# Side-chain swaps in a minibinder for a Rhizobium GNAT family N-acetyltransferase

The target is a GNAT family N-acetyltransferase from an unclassified Rhizobium.

Target sequence: MWSRLGDLRRANAADIEEIMDIERQPDYDRLVGRWTRIEHERNLARPGYVYLVHDDAEGRPVAFFALSGLGNHDGDAMMNRMILRHPGRGLGSRLLPRVMRLVFEGFGARKFWLRVAPYNERAIRLYRHCGFQDEKLLPKAGRRPDGEQIDLLLMSIDWEAWDEQENAATS

Starting binder: SAASEEREQLVLDRFKELIKAAEEGASEEEFQKARAEYRSALREFYKNDGGSFSKELRVKLIKLAFNIN

Predicted complex (target, then binder):
């Protein structure tokens, strides 16, 4: 199944430095936290945690996804990061459906969750386009690099909704 | 129940065939067939059982997906 991910591959420790560079670019100063190398290493060692990357033509990572909760008993999976070196170029629209196939088909997840800053309008439009629905606002659930706490929007899609979308897209 | 165990066993069997097709270089046609059969088994499970997979099934699926012994 890993060989059928298309343009996505599993990341390893050698990719951490480039992933950290993407996290630290100015586009994300107000949108995502900055994990340390040690935090990335811990994530890569956790059961049910998966890093996926997309490489450019030169073999350098330009997209990164962090997924957790894969294979847990309640079937809930979480996207903890989706970051792109060049946002706004359609790459998220192309890659996120492939990530969703891995989650729902590869791991049989019942539900796929994410949290997003409510002012991240570009990401929210993408998630809605991929079938994610707003669940609720989580007060003070996030923290910007400057230490300010922010609310996060919880969004999700379940297996049945994903399956219906897949059937419609192939007919 | 026996029916639930049969549906879980079918999910596992179809997943093994999907993994085999992906790893052994099956034709695109064979891979898409294995994929469709696995999705059908998942659909039947969620339709009839309503809940999460048993812990035993999830452990087996994870081991197969990550190629862990």

Every structure and outcome here is computed, so the verdicts reflect predictions and not measured affinities.

## I19A/R43E

I19A/R43E is predicted to diminish binding and is set aside. In the starting binder, I19 in helix 1 rests against target M1, while R43 in helix 2 lies on target W159 and forms a salt bridge with D163. The variant cannot be placed reliably, so neither the smaller side chain nor the reversed charge can be singled out.

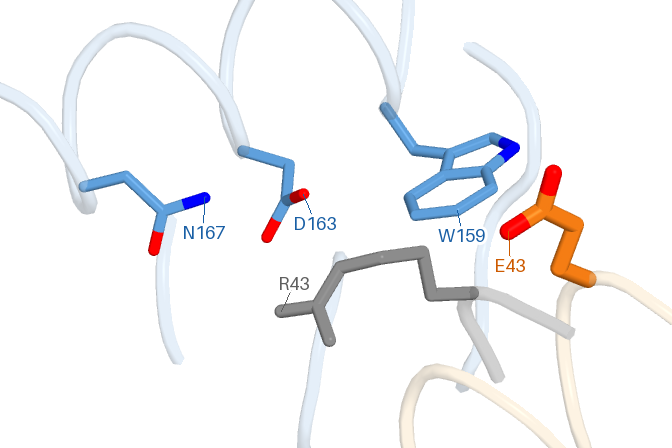
R43E near target W159, D163 and N167, with the old side chain gray, the new one orange and target residues blue. In every panel, a dashed line is a polar contact in that particular model; the text goes by what most predictions agree on, which may be fewer bonds.

## E23Y/R58I

E23Y/R58I is inferior to the starting design by the score. Binder E23 in helix 1 only grazes target M1, whereas R58 in helix 3 lies against target G71 and H73 and hydrogen-bonds to the N72 backbone. An isoleucine side chain cannot make that bond, but the model finds no convincing placement, and the cause stays open.

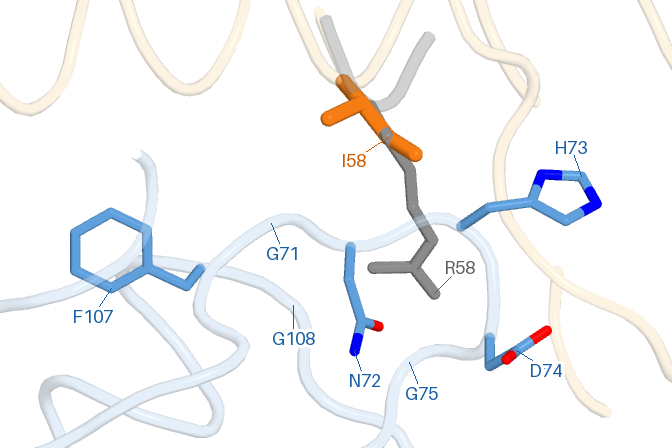
R58I beside target G71 to G75, F107 and G108.

## F31L/R39A

The model rates F31L/R39A less likely to bind, and its position on the target is uncertain. Both swaps shorten helix 2 side chains. F31 leans on target R4, and R39 touches target E105 and W162, pairs with D163 and hydrogen-bonds to N167. Alanine offers none of that polar chemistry, though the leucine may also contribute.

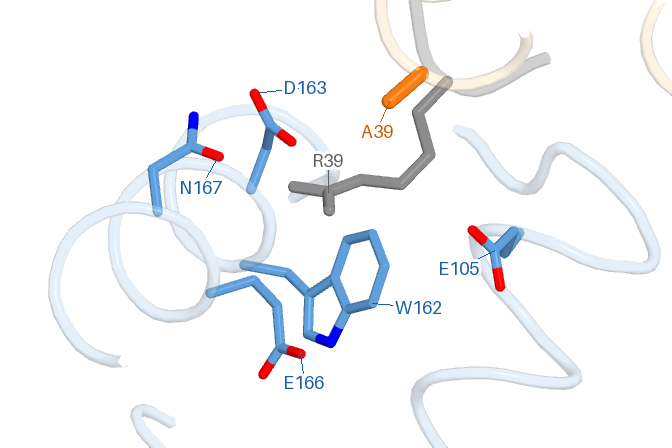
R39A with target E105, W162, D163, E166 and N167.

## I19V

I19V leaves predicted binding about the same and is not kept. The shorter valine only brushes target M1, and binder R39 picks up contact with target E166. Close packing at this spot on helix 1 appears dispensable.

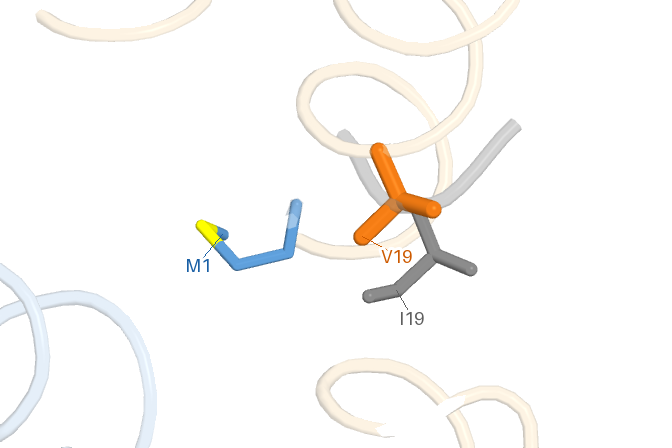
I19V next to target M1.

## N69D

By the score, N69D is level with the starting design, which stays in place. Neither residue at the binder's last position makes lasting contact with the target, so the added charge has no evident partner. Binder L18 gains contact with target M1, to no clear benefit.

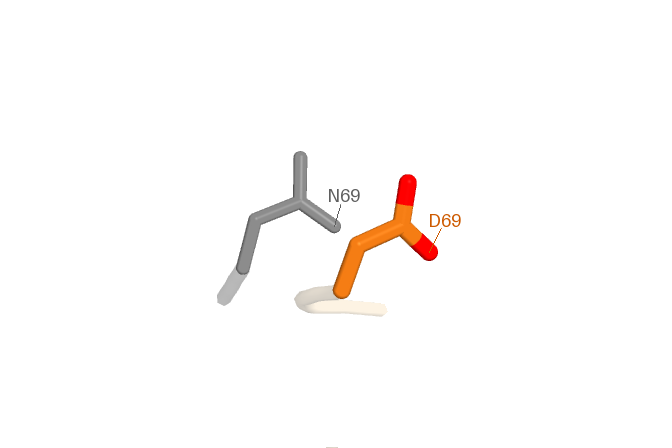
N69D, with no target residue near enough to draw.

## R35K/R39F

R35K/R39F is expected to be a weaker binder. R35 in helix 2 forms salt bridges with target E105 and E166, despite the like charge of target R101 nearby. Lysine keeps the charge at 35, but phenylalanine removes it at 39, opposite target D163. That may suit this acidic patch poorly, although the variant yields no dependable structure to check.

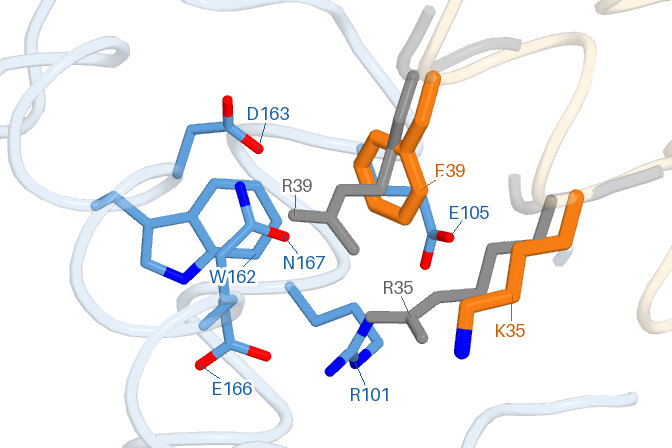
R35K/R39F among target R101, E105, W162, D163, E166 and N167.

## Y38H/V59R

Y38H/V59R is superior by the score and becomes the best design so far. In helix 2, H38 still rests against target E105, though here without the tyrosine's hydrogen bond to its backbone. Position 59 in helix 3 has no persistent target contact before or after.

Elsewhere, binder Y46 gains a hydrogen bond to the target A109 backbone, I62 reaches target L70, and F66 reaches target L52. Binder F15 and I19 leave target M1, and R35 packs less closely with E105. A small resettling of the interface may explain the gain, but neither swap can claim it alone.

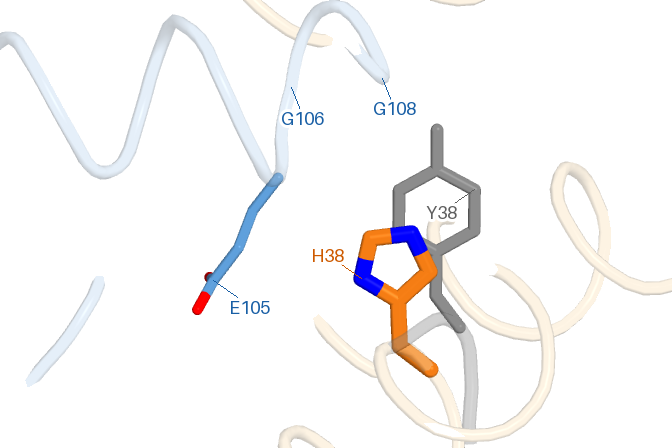
Y38H beside target E105, G106 and G108.

## F15V/R39K

Against the new best design, F15V/R39K is predicted to diminish binding. F15 in helix 1 touches target W2 and G106, and valine falls short of both. K39 keeps the salt bridge to target D163 and the hydrogen bond to N167, but loses arginine's bond to the D163 backbone and its packing with W159, W162 and E166. Either loss could matter, and contacts from binder Y46, R58 and F66 also slip.

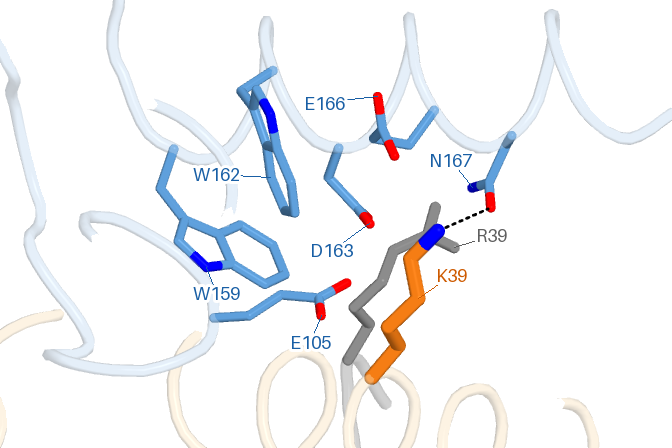
R39K with target E105, W159, W162, D163, E166 and N167.

## L18Y

L18Y is more likely to bind, by the model, and is carried forward. The leucine in helix 1 hardly reaches target E105, whereas tyrosine lies against both W2 and E105 and hydrogen-bonds to the glutamate. Its longer reach and hydroxyl group probably turn a marginal position into a useful one. Binder R35 also regains its packing with E105, while R39 loses touch with target W162.

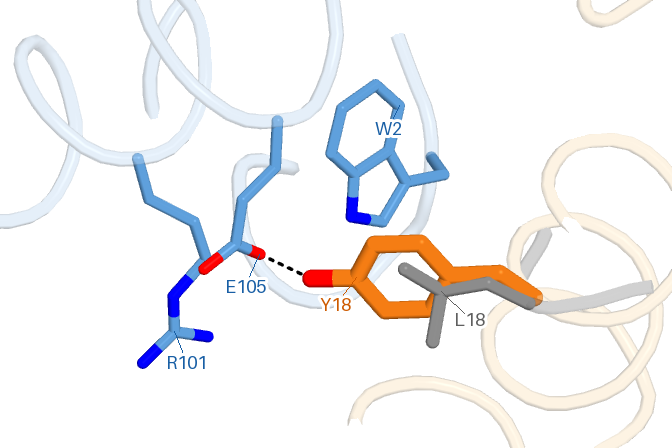
L18Y near target W2, R101 and E105.

## R39K/G51N

R39K/G51N is expected to be a much weaker binder than the best design so far. K39 retains its contacts with target E105, D163 and N167, except for the hydrogen bond to the D163 backbone. In the binder's loop after helix 2, G51 skims target D74 and R110, and N51 settles against R110. These modest changes do not explain so large a drop. The loop may need glycine's flexibility, but the lysine could equally be responsible.

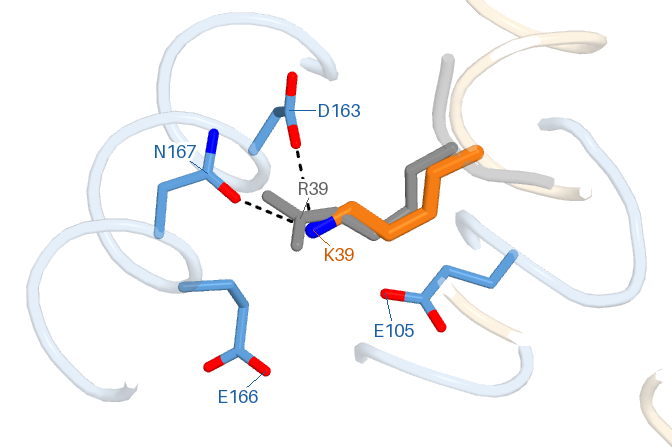
R39K facing target E105, D163, E166 and N167.

## R39D

R39D alone is far inferior by the score. Aspartate loses all of arginine's contacts with target E105, D163 and N167, and the binder shifts. Its R35 now pairs with D163, while A22, E28 and F31 lose their contacts with target S3 and R4. A short, negative side chain is probably repelled by this acidic patch, which fits the poorer results of every variant that replaces R39.

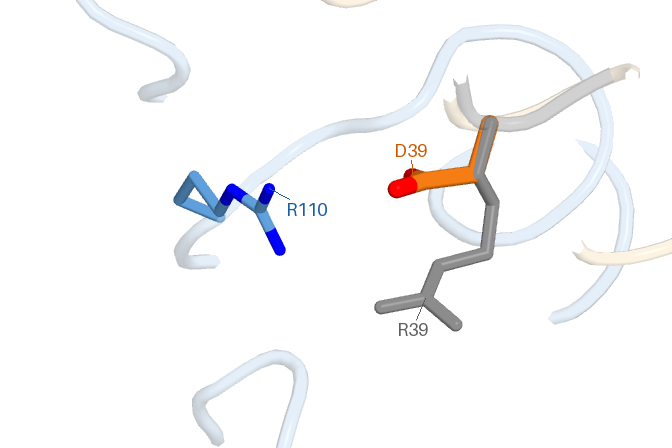
R39D near target R110, with the old binder laid onto the new pose.

## R58E/F66W

The helix 3 pair R58E/F66W is less likely to bind, by the model. E58 keeps arginine's contact with target G71 and adds a hydrogen bond to the N72 backbone. W66 stays against target R10, V50 and F107, trading M1 for L52. The contacts give no clear reason for the decline, though negative charge near target D74 or the larger ring could be unfavorable.

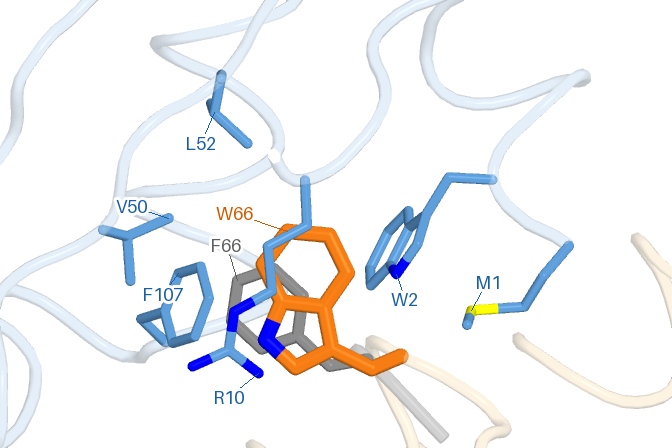
F66W among target M1, W2, R10, V50, L52 and F107.

## R35E/R43E

R35E/R43E is predicted to diminish binding sharply, and no trustworthy complex emerges. Both swaps reverse charges on helix 2, where R35 pairs with target E105 and E166, and R43 with target D163. Repulsion from these carboxylates is a plausible cause, though this variant cannot apportion it between the positions.

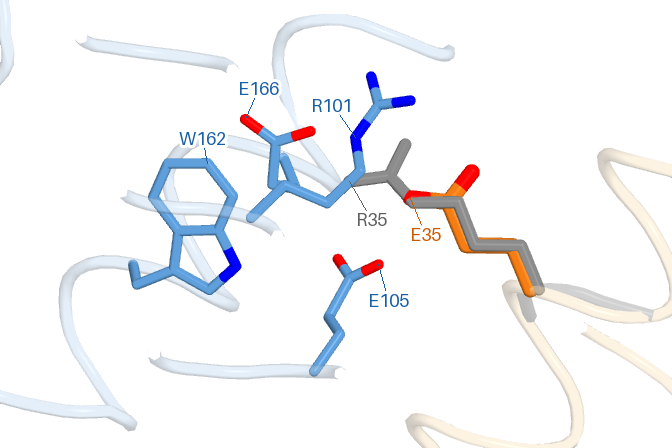
R35E near target R101, E105, W162 and E166, with the variant laid onto the earlier design's pose.

## F66L

F66L is expected to be a stronger binder and joins the best design so far. At the end of helix 3, leucine keeps the contacts with target R10, V50 and F107 and gives up M1. Binder A65 now meets target G106, and R35 comes to rest against target R101. A smaller hydrophobic side chain may let the helix sit more snugly, which is consistent with the poorer showing of the tryptophan variant.

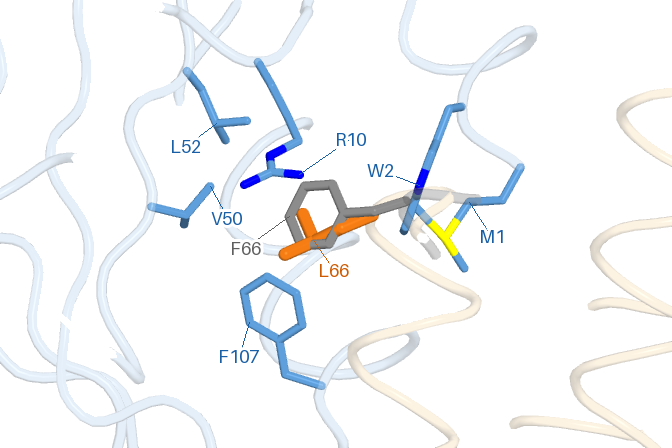
F66L surrounded by target M1, W2, R10, V50, L52 and F107.

## L64I

L64I makes no appreciable difference to the score and is dropped. Both side chains at this helix 3 position make only glancing contact with target W2, so moving the branch point has little to affect.

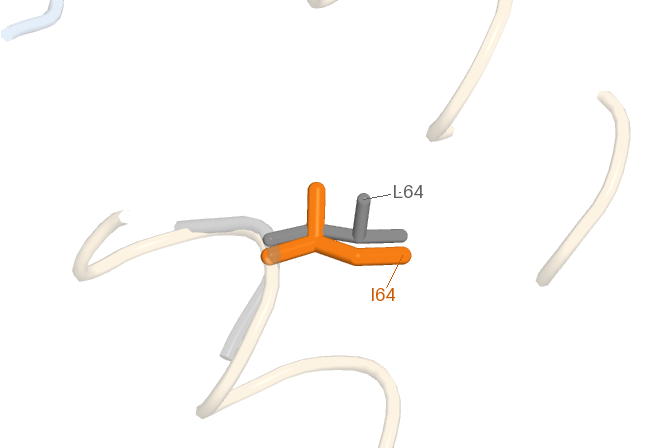
L64I, with no target residue within drawing range.

## F15D/L42F

The model judges F15D/L42F less likely to bind. In helix 1, D15 exchanges contact with target G106 for a salt bridge to target R4. In helix 2, F42 keeps leucine's contact with target W159 and extends to E105 and G108. Binder Y18 reaches R4, and A22 and F31 meet target W2, but A26, E28 and F31 all lose their hold on R4. The new contacts seem not to repay the lost ones, and either swap could be the cause.

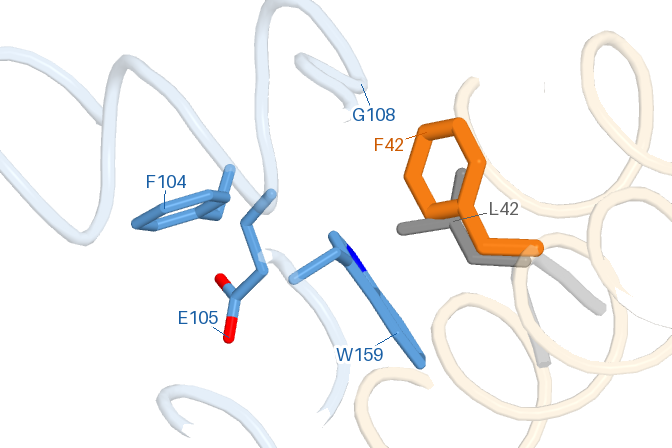
L42F beside target F104, E105, G108 and W159.

## R43E

On its own, R43E is expected to bind about as well as the best design so far, and it is not adopted. Glutamate loses the packing with target W159 and the salt bridge to D163, and the binder takes a different pose. That bridge therefore seems less essential than it looks, and R43E need not explain the earlier paired declines. The changed pose makes this inference tentative.

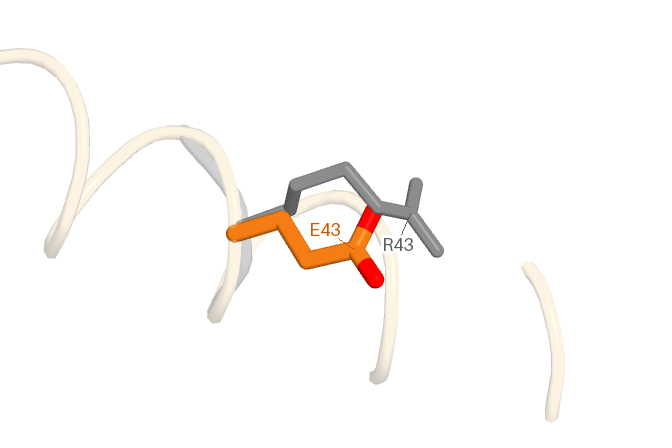
R43E with the old binder laid onto the new pose, and no target residue close enough to draw.

## S52P/N67G

S52P/N67G is predicted to boost binding and is kept. In the loop before helix 3, S52 hydrogen-bonds to the backbone of target H73 and D74, whereas P52 simply rests against D74. Position 67 in the binder's tail stays clear of the target, and binder R58 loses a hydrogen bond to the target G108 backbone. The contacts do not explain the gain. Proline might stiffen the loop, or glycine might ease the exit from helix 3.

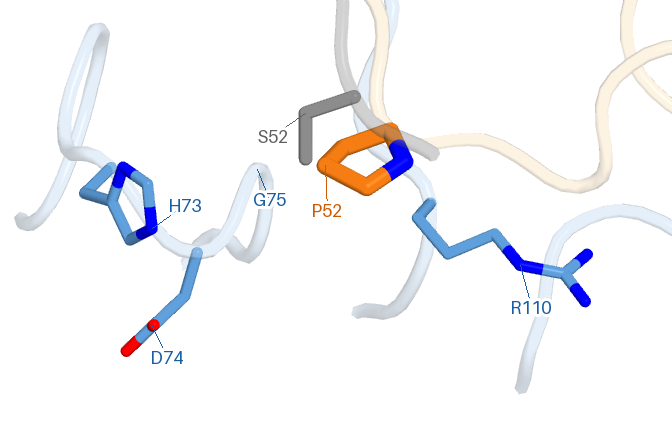
S52P next to target H73, D74, G75 and R110.

## K55T/I68L

K55T/I68L ties with the best design so far by the score and is not retained. K55 in helix 3 lies against target H73, while threonine only skims G71 to H73. In the tail, L68 loosens isoleucine's contact with target R10. Binder L64 gains a backbone hydrogen bond to target R4, and these peripheral changes appear to be minor or to cancel.

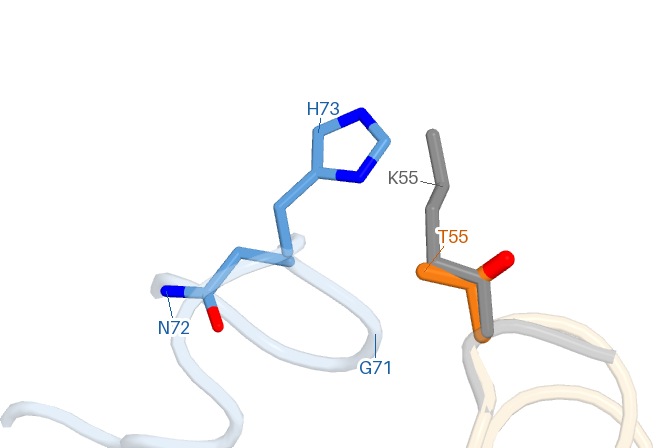
K55T near target G71, N72 and H73.

## The final design

The best design overall carries L18Y/Y38H/S52P/V59R/F66L/N67G. It is far superior to the start by the score, and its interface is predicted with confidence.

Final binder: SAASEEREQLVLDRFKEYIKAAEEGASEEEFQKARAEHRSALREFYKNDGGPFSKELRRKLIKLALGIN

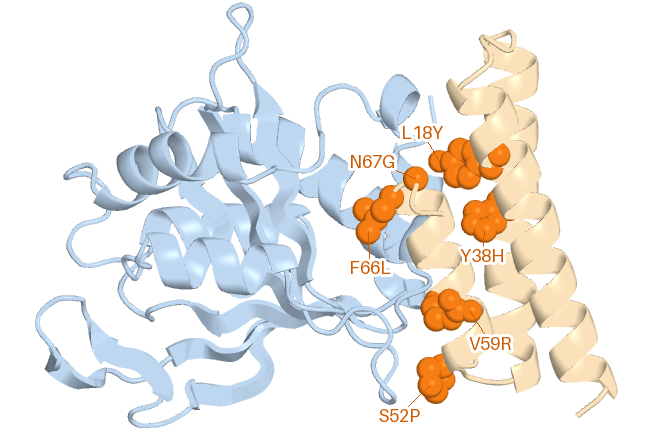
The final complex, with the target pale blue, the binder pale orange and side chains that differ from the start as orange spheres.

## What the target wants

The predictions favor positive charge on binder helix 2, facing target E105, D163 and E166. Arginine at 39 has the best support, since it combines salt bridges with hydrogen bonds to the target D163 backbone and N167. R35 also looks worth keeping, although it changes only alongside other swaps, while position 43 appears more tolerant. Around target E105, the predictions favor tyrosine at binder position 18 and accommodate H38, which hydrogen-bonds to the E105 backbone in the final model.

Hydrophobic side chains carry much of the rest. Binder F15 covers target G106, L42 and Y46 lie on target W159, and L61, I62, A65 and L66 gather around target F107. At 66, leucine is preferred to phenylalanine. Binder R58 and P52 meet the target loop from G71 to G75, though proline's benefit cannot be separated from that of G67.

The clearest thing to avoid is an acid at binder position 39. Variants that replace F15, G51 or R58 also fare worse in the predictions, always with a second swap present. The swaps tried at 55, 64, 68 and 69, and valine at 19, make little predicted difference.